# Side-chain choices for a minibinder against a Hymenobacter histidine kinase

The target is a Hymenobacter histidine kinase, possibly a single domain of it: MALTSFAFQQARVKLVLFKSRLRSVLYGVREAEPELFSIRDNPLGQWIQATLKPALRASTDVRDLEHLVQQMLQTGQDLATRYSRGQIEESRADLELVNAFATQIEVVLTRLEAGVKLAA

The starting design is a 63-residue minibinder: MSRREEEFFEELVDELAAILLGEEGGSSRSARRFFRYRRRFFRNSDDPEAQELLEQFDRLLAA

Backbone model:
């Protein structure tokens, strides 16, 4: 897929999808499947490897995005683990940590998208 | 939200993601109408986190 505004919108869908699926895990209606938290298997992580990196040179923003996604997925895994250990209310309260990473990811996505538009 | 409402929310999100990622033909007029119809079950929910997630999907669907 070429790196277009549409491709960036698909990344944003995958970001919100992760937040929603993690919430469903912490509310007991979705199992904490390993692929949800693996950067290699997570749809947003796959987008970085299959779409973003092939279209752009390595840069600080590309590295920052990948690092933020890794941190968000690890935080989500930690919450799912705490939920499975019976720390239900604590894990739900700390969803704000995931939201904070997601906000930073959106800022970087917007910056990358703006850079692509200027080069076009 | 009740467990039944949480299950319905999860189902709605899965269907919406399939539409937005192009598995069912992308963001069609029918898909937007379907989402708005099902979303109304959560309109008066006092779960602000669920409402925020639905609003984020709304913005993505409108783009």
């Amino acid at each position: 897929m070429a790196l277009t505004s549409f491709a960036f919108q698909q990344a944003r869908v995958k970001l919100v999808l992760f937040k929603s699926r993690l919430r469903s895990v912490l509310y007991g209606v979705r199992e904490a499947e390993p692929e949800l938290f693996s950067i290699r298997d997570n749809p947003l992580g796959q987008w970085i490897q299959a779409t973003l990196k092939p279209a752009l040179r390595a840069s600080t923003d590309v590295r920052d995005l990948e690092h933020l996604v890794q941190q968000m997925l690890q935080t989500g895994q930690d919450l799912a683990t705490r939920y499975s250990r019976g720390q239900i209310e604590e894990s739900r309260a700390d969803l704000e940590l995931v939201n904070a990473f997601a906000t930073q990811i959106e800022v970087v996505l917007t910056r990358l998208e703006a850079g692509v538009k200027l080069a076009a | 939200m009740s467990r039944r409402e949480e299950e319905f929310f999860e189902e709605l999100v899965d269907e919406l993601a399939a539409i937005l990622l192009g598995e069912e033909g992308g963001s069609s007029r029918s898909a937007r109408r379907f989402f708005r119809y099902r979303r109304r079950f959560f309109r008066n929910s006092d779960d602000p986190e669920a409402q925020e997630l639905l609003e984020q999907f709304d913005r993505l669907l409108a783009a």

The site is mostly helical. Target V13, V16 and L17 form a hydrophobic patch, followed by the small polar S20 and S24, the positively charged K19, R21 and R23, and a loop carrying V29 and R30. The binder faces this surface with helices 1 and 4.

All structures and outcomes here are computed, so every statement about binding is a prediction rather than a measurement. Each candidate makes substitutions in the binder that is the running best, and these carry forward only if they improve on it.

## Candidate 1: V13→I

Problem: Binder V13, in helix 1, rests against target S20. What does V13→I do?

Solution: Predicted affinity is essentially unchanged, so valine stays. Isoleucine meets the same serine, and its extra carbon finds no new partner.

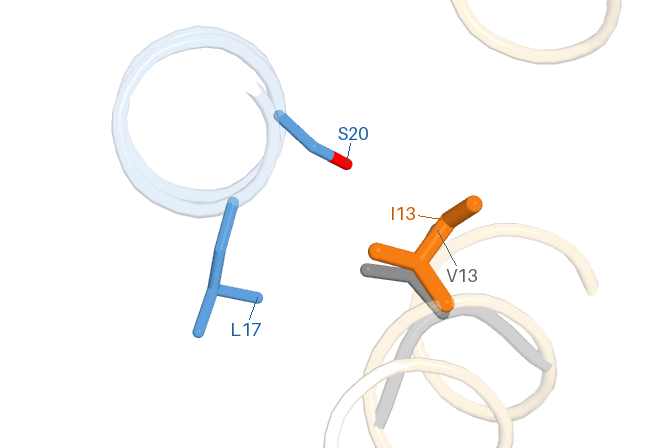
V13→I, with the old side chain in gray, the new one in orange, and target L17 and S20 in blue. These views use one predicted model apiece and draw its polar contacts as dashes; the text counts only contacts that most of the models share.

## Candidate 2: L53→V

Problem: Binder L53, in helix 4, lies against target K19 and S20. How does L53→V fare?

Solution: Predicted binding is weaker. Valine only grazes target V16 and S20, and binder L60 loses touch with target V16. The shorter side chain probably leaves this space underfilled.

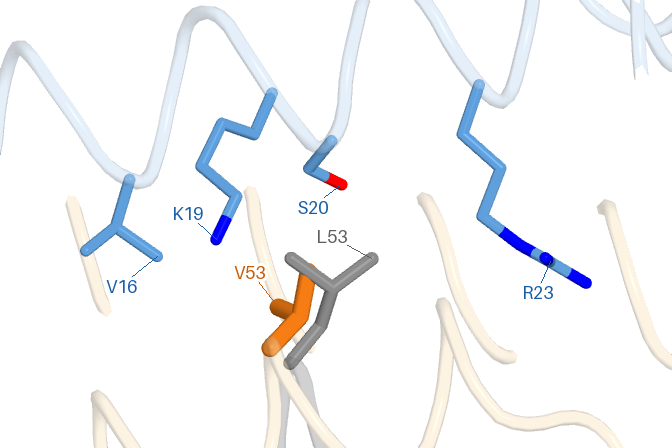
L53→V beside target V16, K19, S20 and R23.

## Candidate 3: D14→E

Problem: Binder D14, in helix 1, forms a salt bridge with target R21. What follows from D14→E?

Solution: Predicted affinity rises, and this candidate becomes the running best. Glutamate keeps the bridge to target R21 and adds one to R30. Its extra methylene plausibly lets the same negative charge reach both arginines.

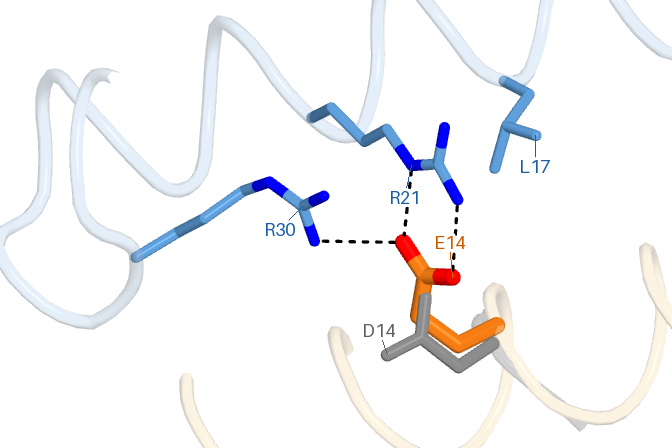
D14→E with target L17, R21 and R30.

## Candidate 4: E6→I

Problem: Binder E6, in helix 1, pairs with target R23 and leans on Y27 and V29. What is the effect of E6→I?

Solution: The candidate is a poorer predicted binder. Isoleucine still touches target Y27 and V29 but cannot form a salt bridge, and binder E49 also loses its bridge to target R23. New polar contacts from helix 4 apparently do not compensate.

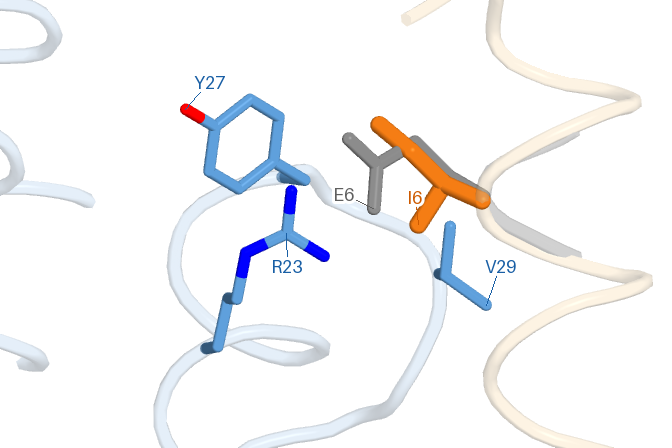
E6→I near target R23, Y27 and V29.

## Candidate 5: L53→I

Problem: L53→I keeps the size of this helix 4 side chain but moves its branch point. Does that matter?

Solution: Predicted binding is stronger, so I53 joins E14 in the running best. The contacts do not explain the gain: isoleucine keeps target S20 but leaves K19, and binder E49 loses its bridge to target R23. Given the valine result, size and shape may both count here.

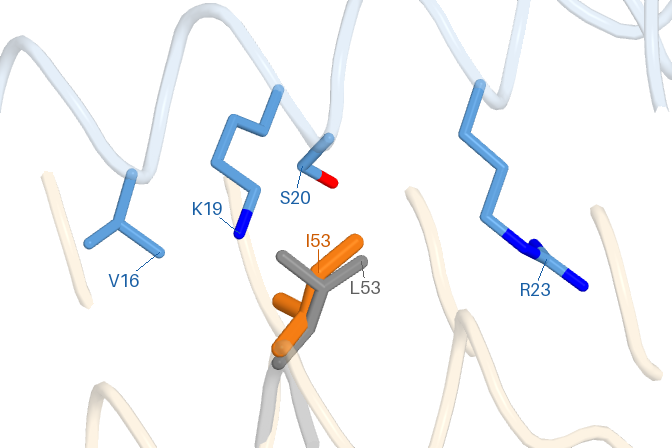
L53→I among target V16, K19, S20 and R23.

## Candidate 6: A17→E

Problem: Binder A17, in helix 1, sits against target L17. What happens with A17→E?

Solution: Predicted affinity falls sharply. The model cannot place this binder reliably, so its new contacts are unknown. A likely reason for the fall is that a larger, charged side chain fits badly against a hydrophobic patch where a methyl group sufficed.

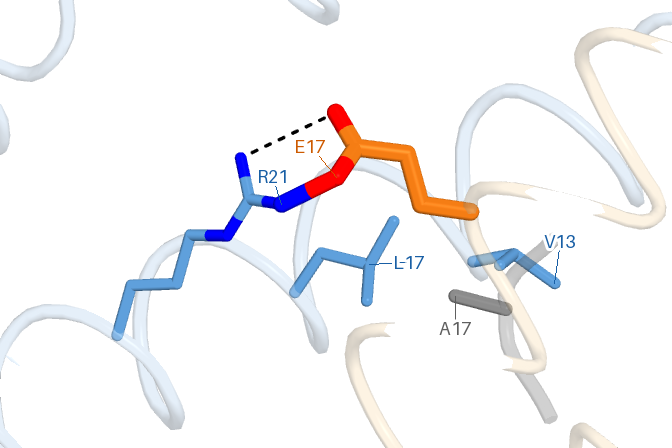
A17→E with target V13, L17 and R21.

## Candidate 7: E10→Q

Problem: Binder E10, in helix 1, makes a salt bridge to target R30. How does the neutralizing substitution E10→Q compare?

Solution: By the model, this candidate is less likely to bind. Glutamine hydrogen-bonds to target S20, including its backbone, and touches S24, but the bridge is gone. Binder R3 also leaves target V29. Charge pairing seems more valuable here than the new hydrogen bonds.

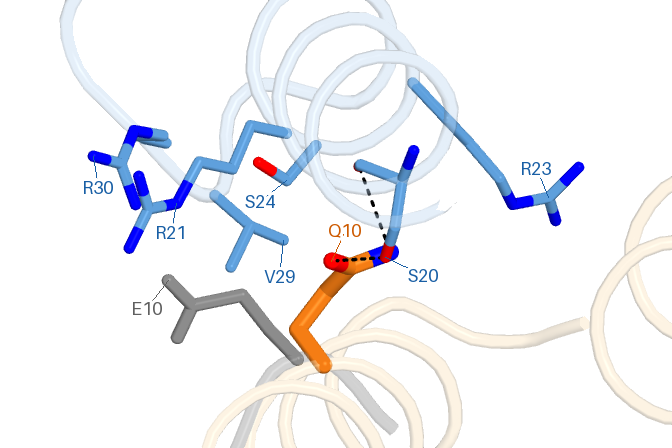
E10→Q amid target S20, R21, S24, V29 and R30.

## Candidate 8: E49→D

Problem: In the running best, binder E49 in helix 4 touches target L95. What does E49→D change?

Solution: Predicted binding stays about level, and the substitution is not kept. Aspartate lies near the like charge of target E96. The lack of a clear penalty suggests that neither acid contributes much in this arrangement.

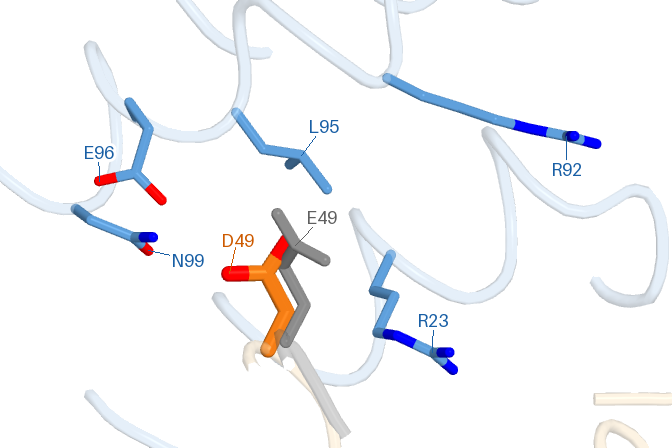
E49→D near target R23, L95, E96 and N99.

## Candidate 9: A50→S + L60→Y

Problem: In helix 4, binder A50 skims target R23, while binder L60 covers target R12 and V13. What comes of A50→S + L60→Y?

Solution: The result is a much poorer predicted binder. Serine has no lasting partner, and tyrosine gives up the leucine's contacts, merely brushing target Q9. Lost hydrophobic packing is a plausible cause, although neither substitution is tested alone.

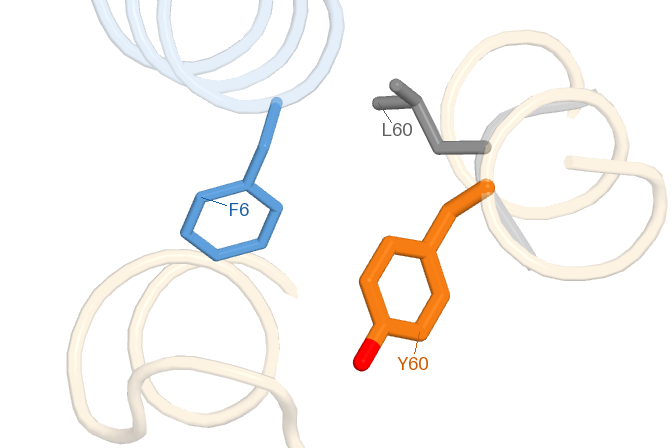
L60→Y near target F6, with the old binder laid onto the new pose.

## Candidate 10: L21→I + Q56→P

Problem: Binder L21 in helix 1 contacts target Q10, V13 and K14, while binder Q56 in helix 4 touches target V16 and hydrogen-bonds to K19. How does L21→I + Q56→P fare?

Solution: Predicted binding is far weaker. Isoleucine keeps similar neighbors, but proline loses the hydrogen bond, and binder L60 comes away from target R12 and V13. Proline lacks a backbone amide hydrogen and may distort helix 4, though the effects of the paired substitutions cannot be separated.

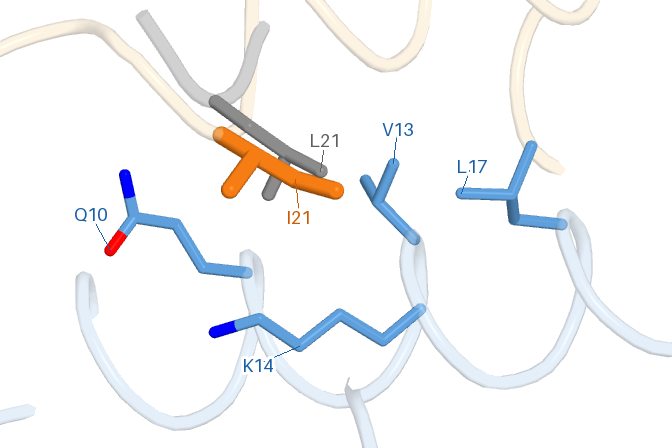
L21→I beside target Q10, V13, K14 and L17.

## Candidate 11: E52→Y

Problem: Binder E52, in helix 4, only just reaches target K19. What does E52→Y do?

Solution: Predicted affinity falls. Tyrosine lies against target K19 and hydrogen-bonds to it, so the contacts alone do not account for the loss. Removing a negative charge near the lysine may cost more than the ring gains.

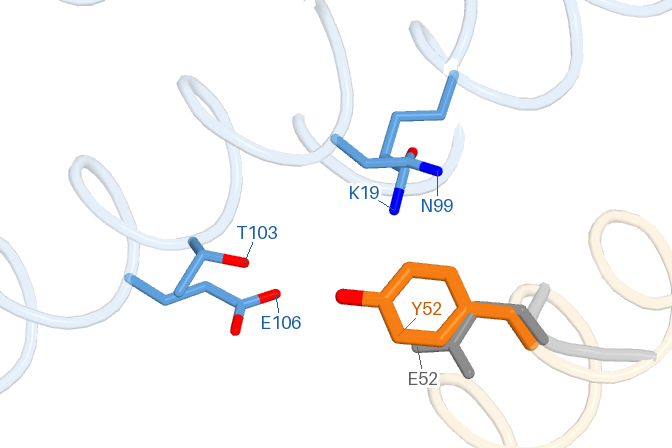
E52→Y with target K19, N99, T103 and E106.

## Candidate 12: L21→F

Problem: L21→F puts an aromatic ring in helix 1, facing target Q10, V13 and K14. What is the outcome?

Solution: The model makes this candidate less likely to bind. Phenylalanine keeps the leucine's partners, but binder V13 loses target S20 and binder L20 loses target V13. Although other contacts form, the bulkier ring may nudge helix 1 out of its fit.

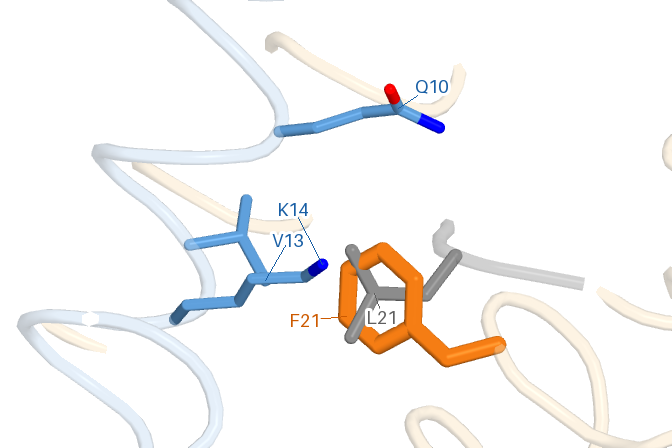
L21→F facing target Q10, V13 and K14.

## Candidate 13: E49→L + E55→R

Problem: In helix 4, binder E49 touches target L95, and binder E55 has no regular target partner. What follows from E49→L + E55→R?

Solution: This is a better predicted binder, and both substitutions enter the running best. Leucine settles against target K19, S20 and R23, while binder R55 remains unengaged. The pose shifts: binder M1 meets target R23 and Y27, and binder L21 leaves target Q10 and V13. Leucine may suit the hydrocarbon stems of lysine and arginine, but neither substitution can be credited alone.

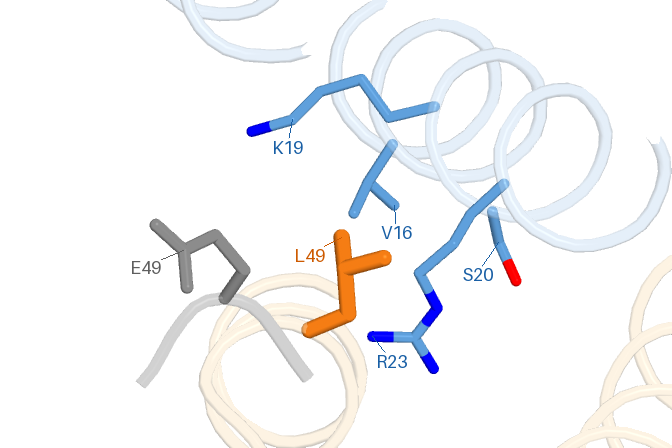
E49→L with target V16, K19, S20 and R23, the old binder overlaid on the new pose.

## Candidate 14: L21→M

Problem: Binder L21 now rests on target P43. How does the more flexible side chain of L21→M compare?

Solution: Predicted binding is weaker. Methionine reaches target Q10, V13 and K14, but binder L20 loses target V13 and K14, and binder V13 loses target S20. As with phenylalanine, accommodating the new side chain appears to come at its neighbors' expense.

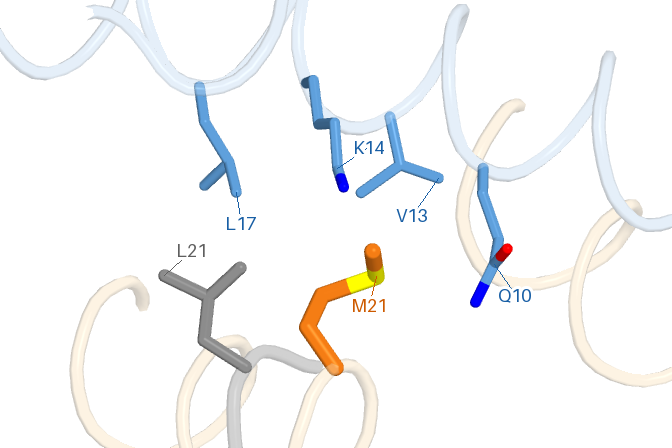
L21→M near target Q10, V13, K14 and L17, with the old binder laid onto the new pose.

## Candidate 15: E24→P + G26→P

Problem: In a binder loop, E24 makes no persistent target contact and G26 brushes target Q10. What is the effect of E24→P + G26→P?

Solution: Predicted affinity falls. Binder P26 meets target F6 and binder P24 stays free, while binder V13 and L20 lose their packing against the target. A stiffer loop may unseat helix 1, and either proline or both could be responsible.

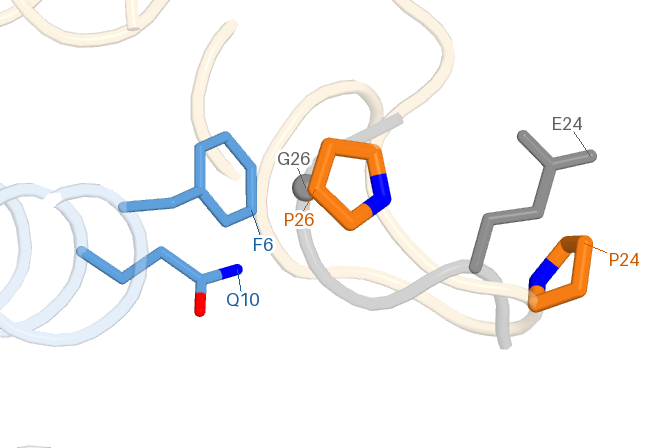
E24→P + G26→P with target F6 and Q10.

## Candidate 16: E6→I

Problem: In the shifted pose, binder E6 bridges to target R23, hydrogen-bonds to S24 and touches Y27 and V29. What does E6→I do in this setting?

Solution: The candidate is far less likely to bind, by the model. Isoleucine stays against target R23, S24 and Y27 but forfeits the salt bridge and hydrogen bonds, and binder M1 and F9 lose their target contacts. The penalty is larger than before, probably because the glutamate now does more.

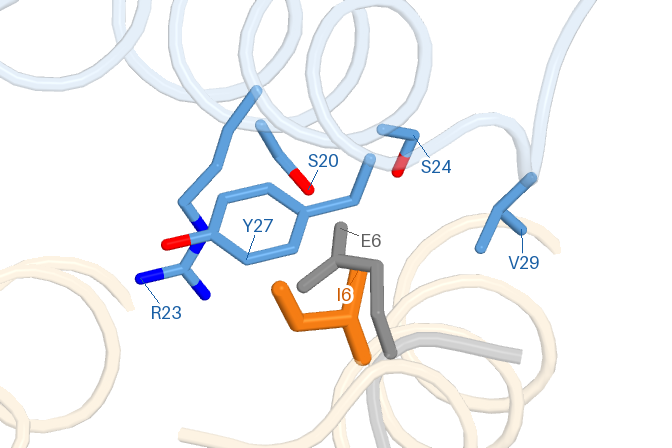
E6→I among target S20, R23, S24, Y27 and V29.

## The overall best

Candidate 13, carrying D14→E + E49→L + L53→I + E55→R, is the overall best. It is a far better predicted binder than the start, and its interface is modeled with confidence.

Its sequence is: MSRREEEFFEELVEELAAILLGEEGGSSRSARRFFRYRRRFFRNSDDPLAQEILRQFDRLLAA

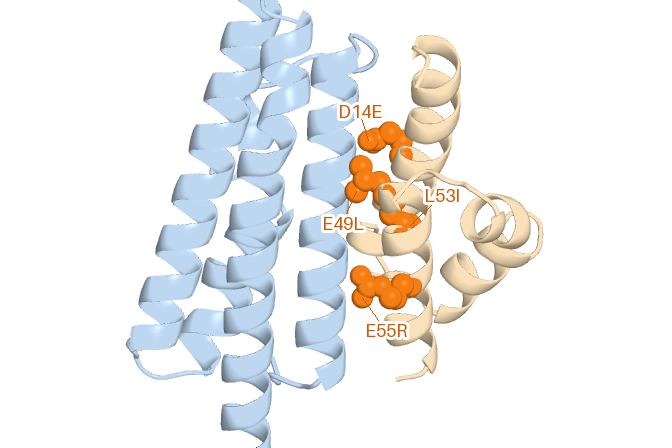
The whole final complex, with the target in pale blue, the binder in pale orange, and side chains that differ from the start as orange spheres.

## What this target wants from a binder

The predictions favor glutamates at binder positions 6, 10 and 14, facing target R23, R30 and R21. Removing the charge at 6 or 10 lowers predicted affinity, and glutamate outperforms the shorter aspartate at 14.

Further along helix 1, they favor a small alanine at 17 against target L17, and leucine at 21 beside binder L20, which covers target V13 and K14. Position 13 accepts valine or isoleucine.

On helix 4, they favor isoleucine at 53 and glutamate at 52, which end up against target V16 and K19 respectively. Leucines at 49 and 60 also carry the modeled interface, though the evidence for each comes from paired substitutions.

The predictions argue against glutamate at 17, phenylalanine or methionine at 21, tyrosine at 52 and valine at 53. With less certainty, they also disfavor tyrosine at 60 and prolines in helix 4 or the loop after helix 1.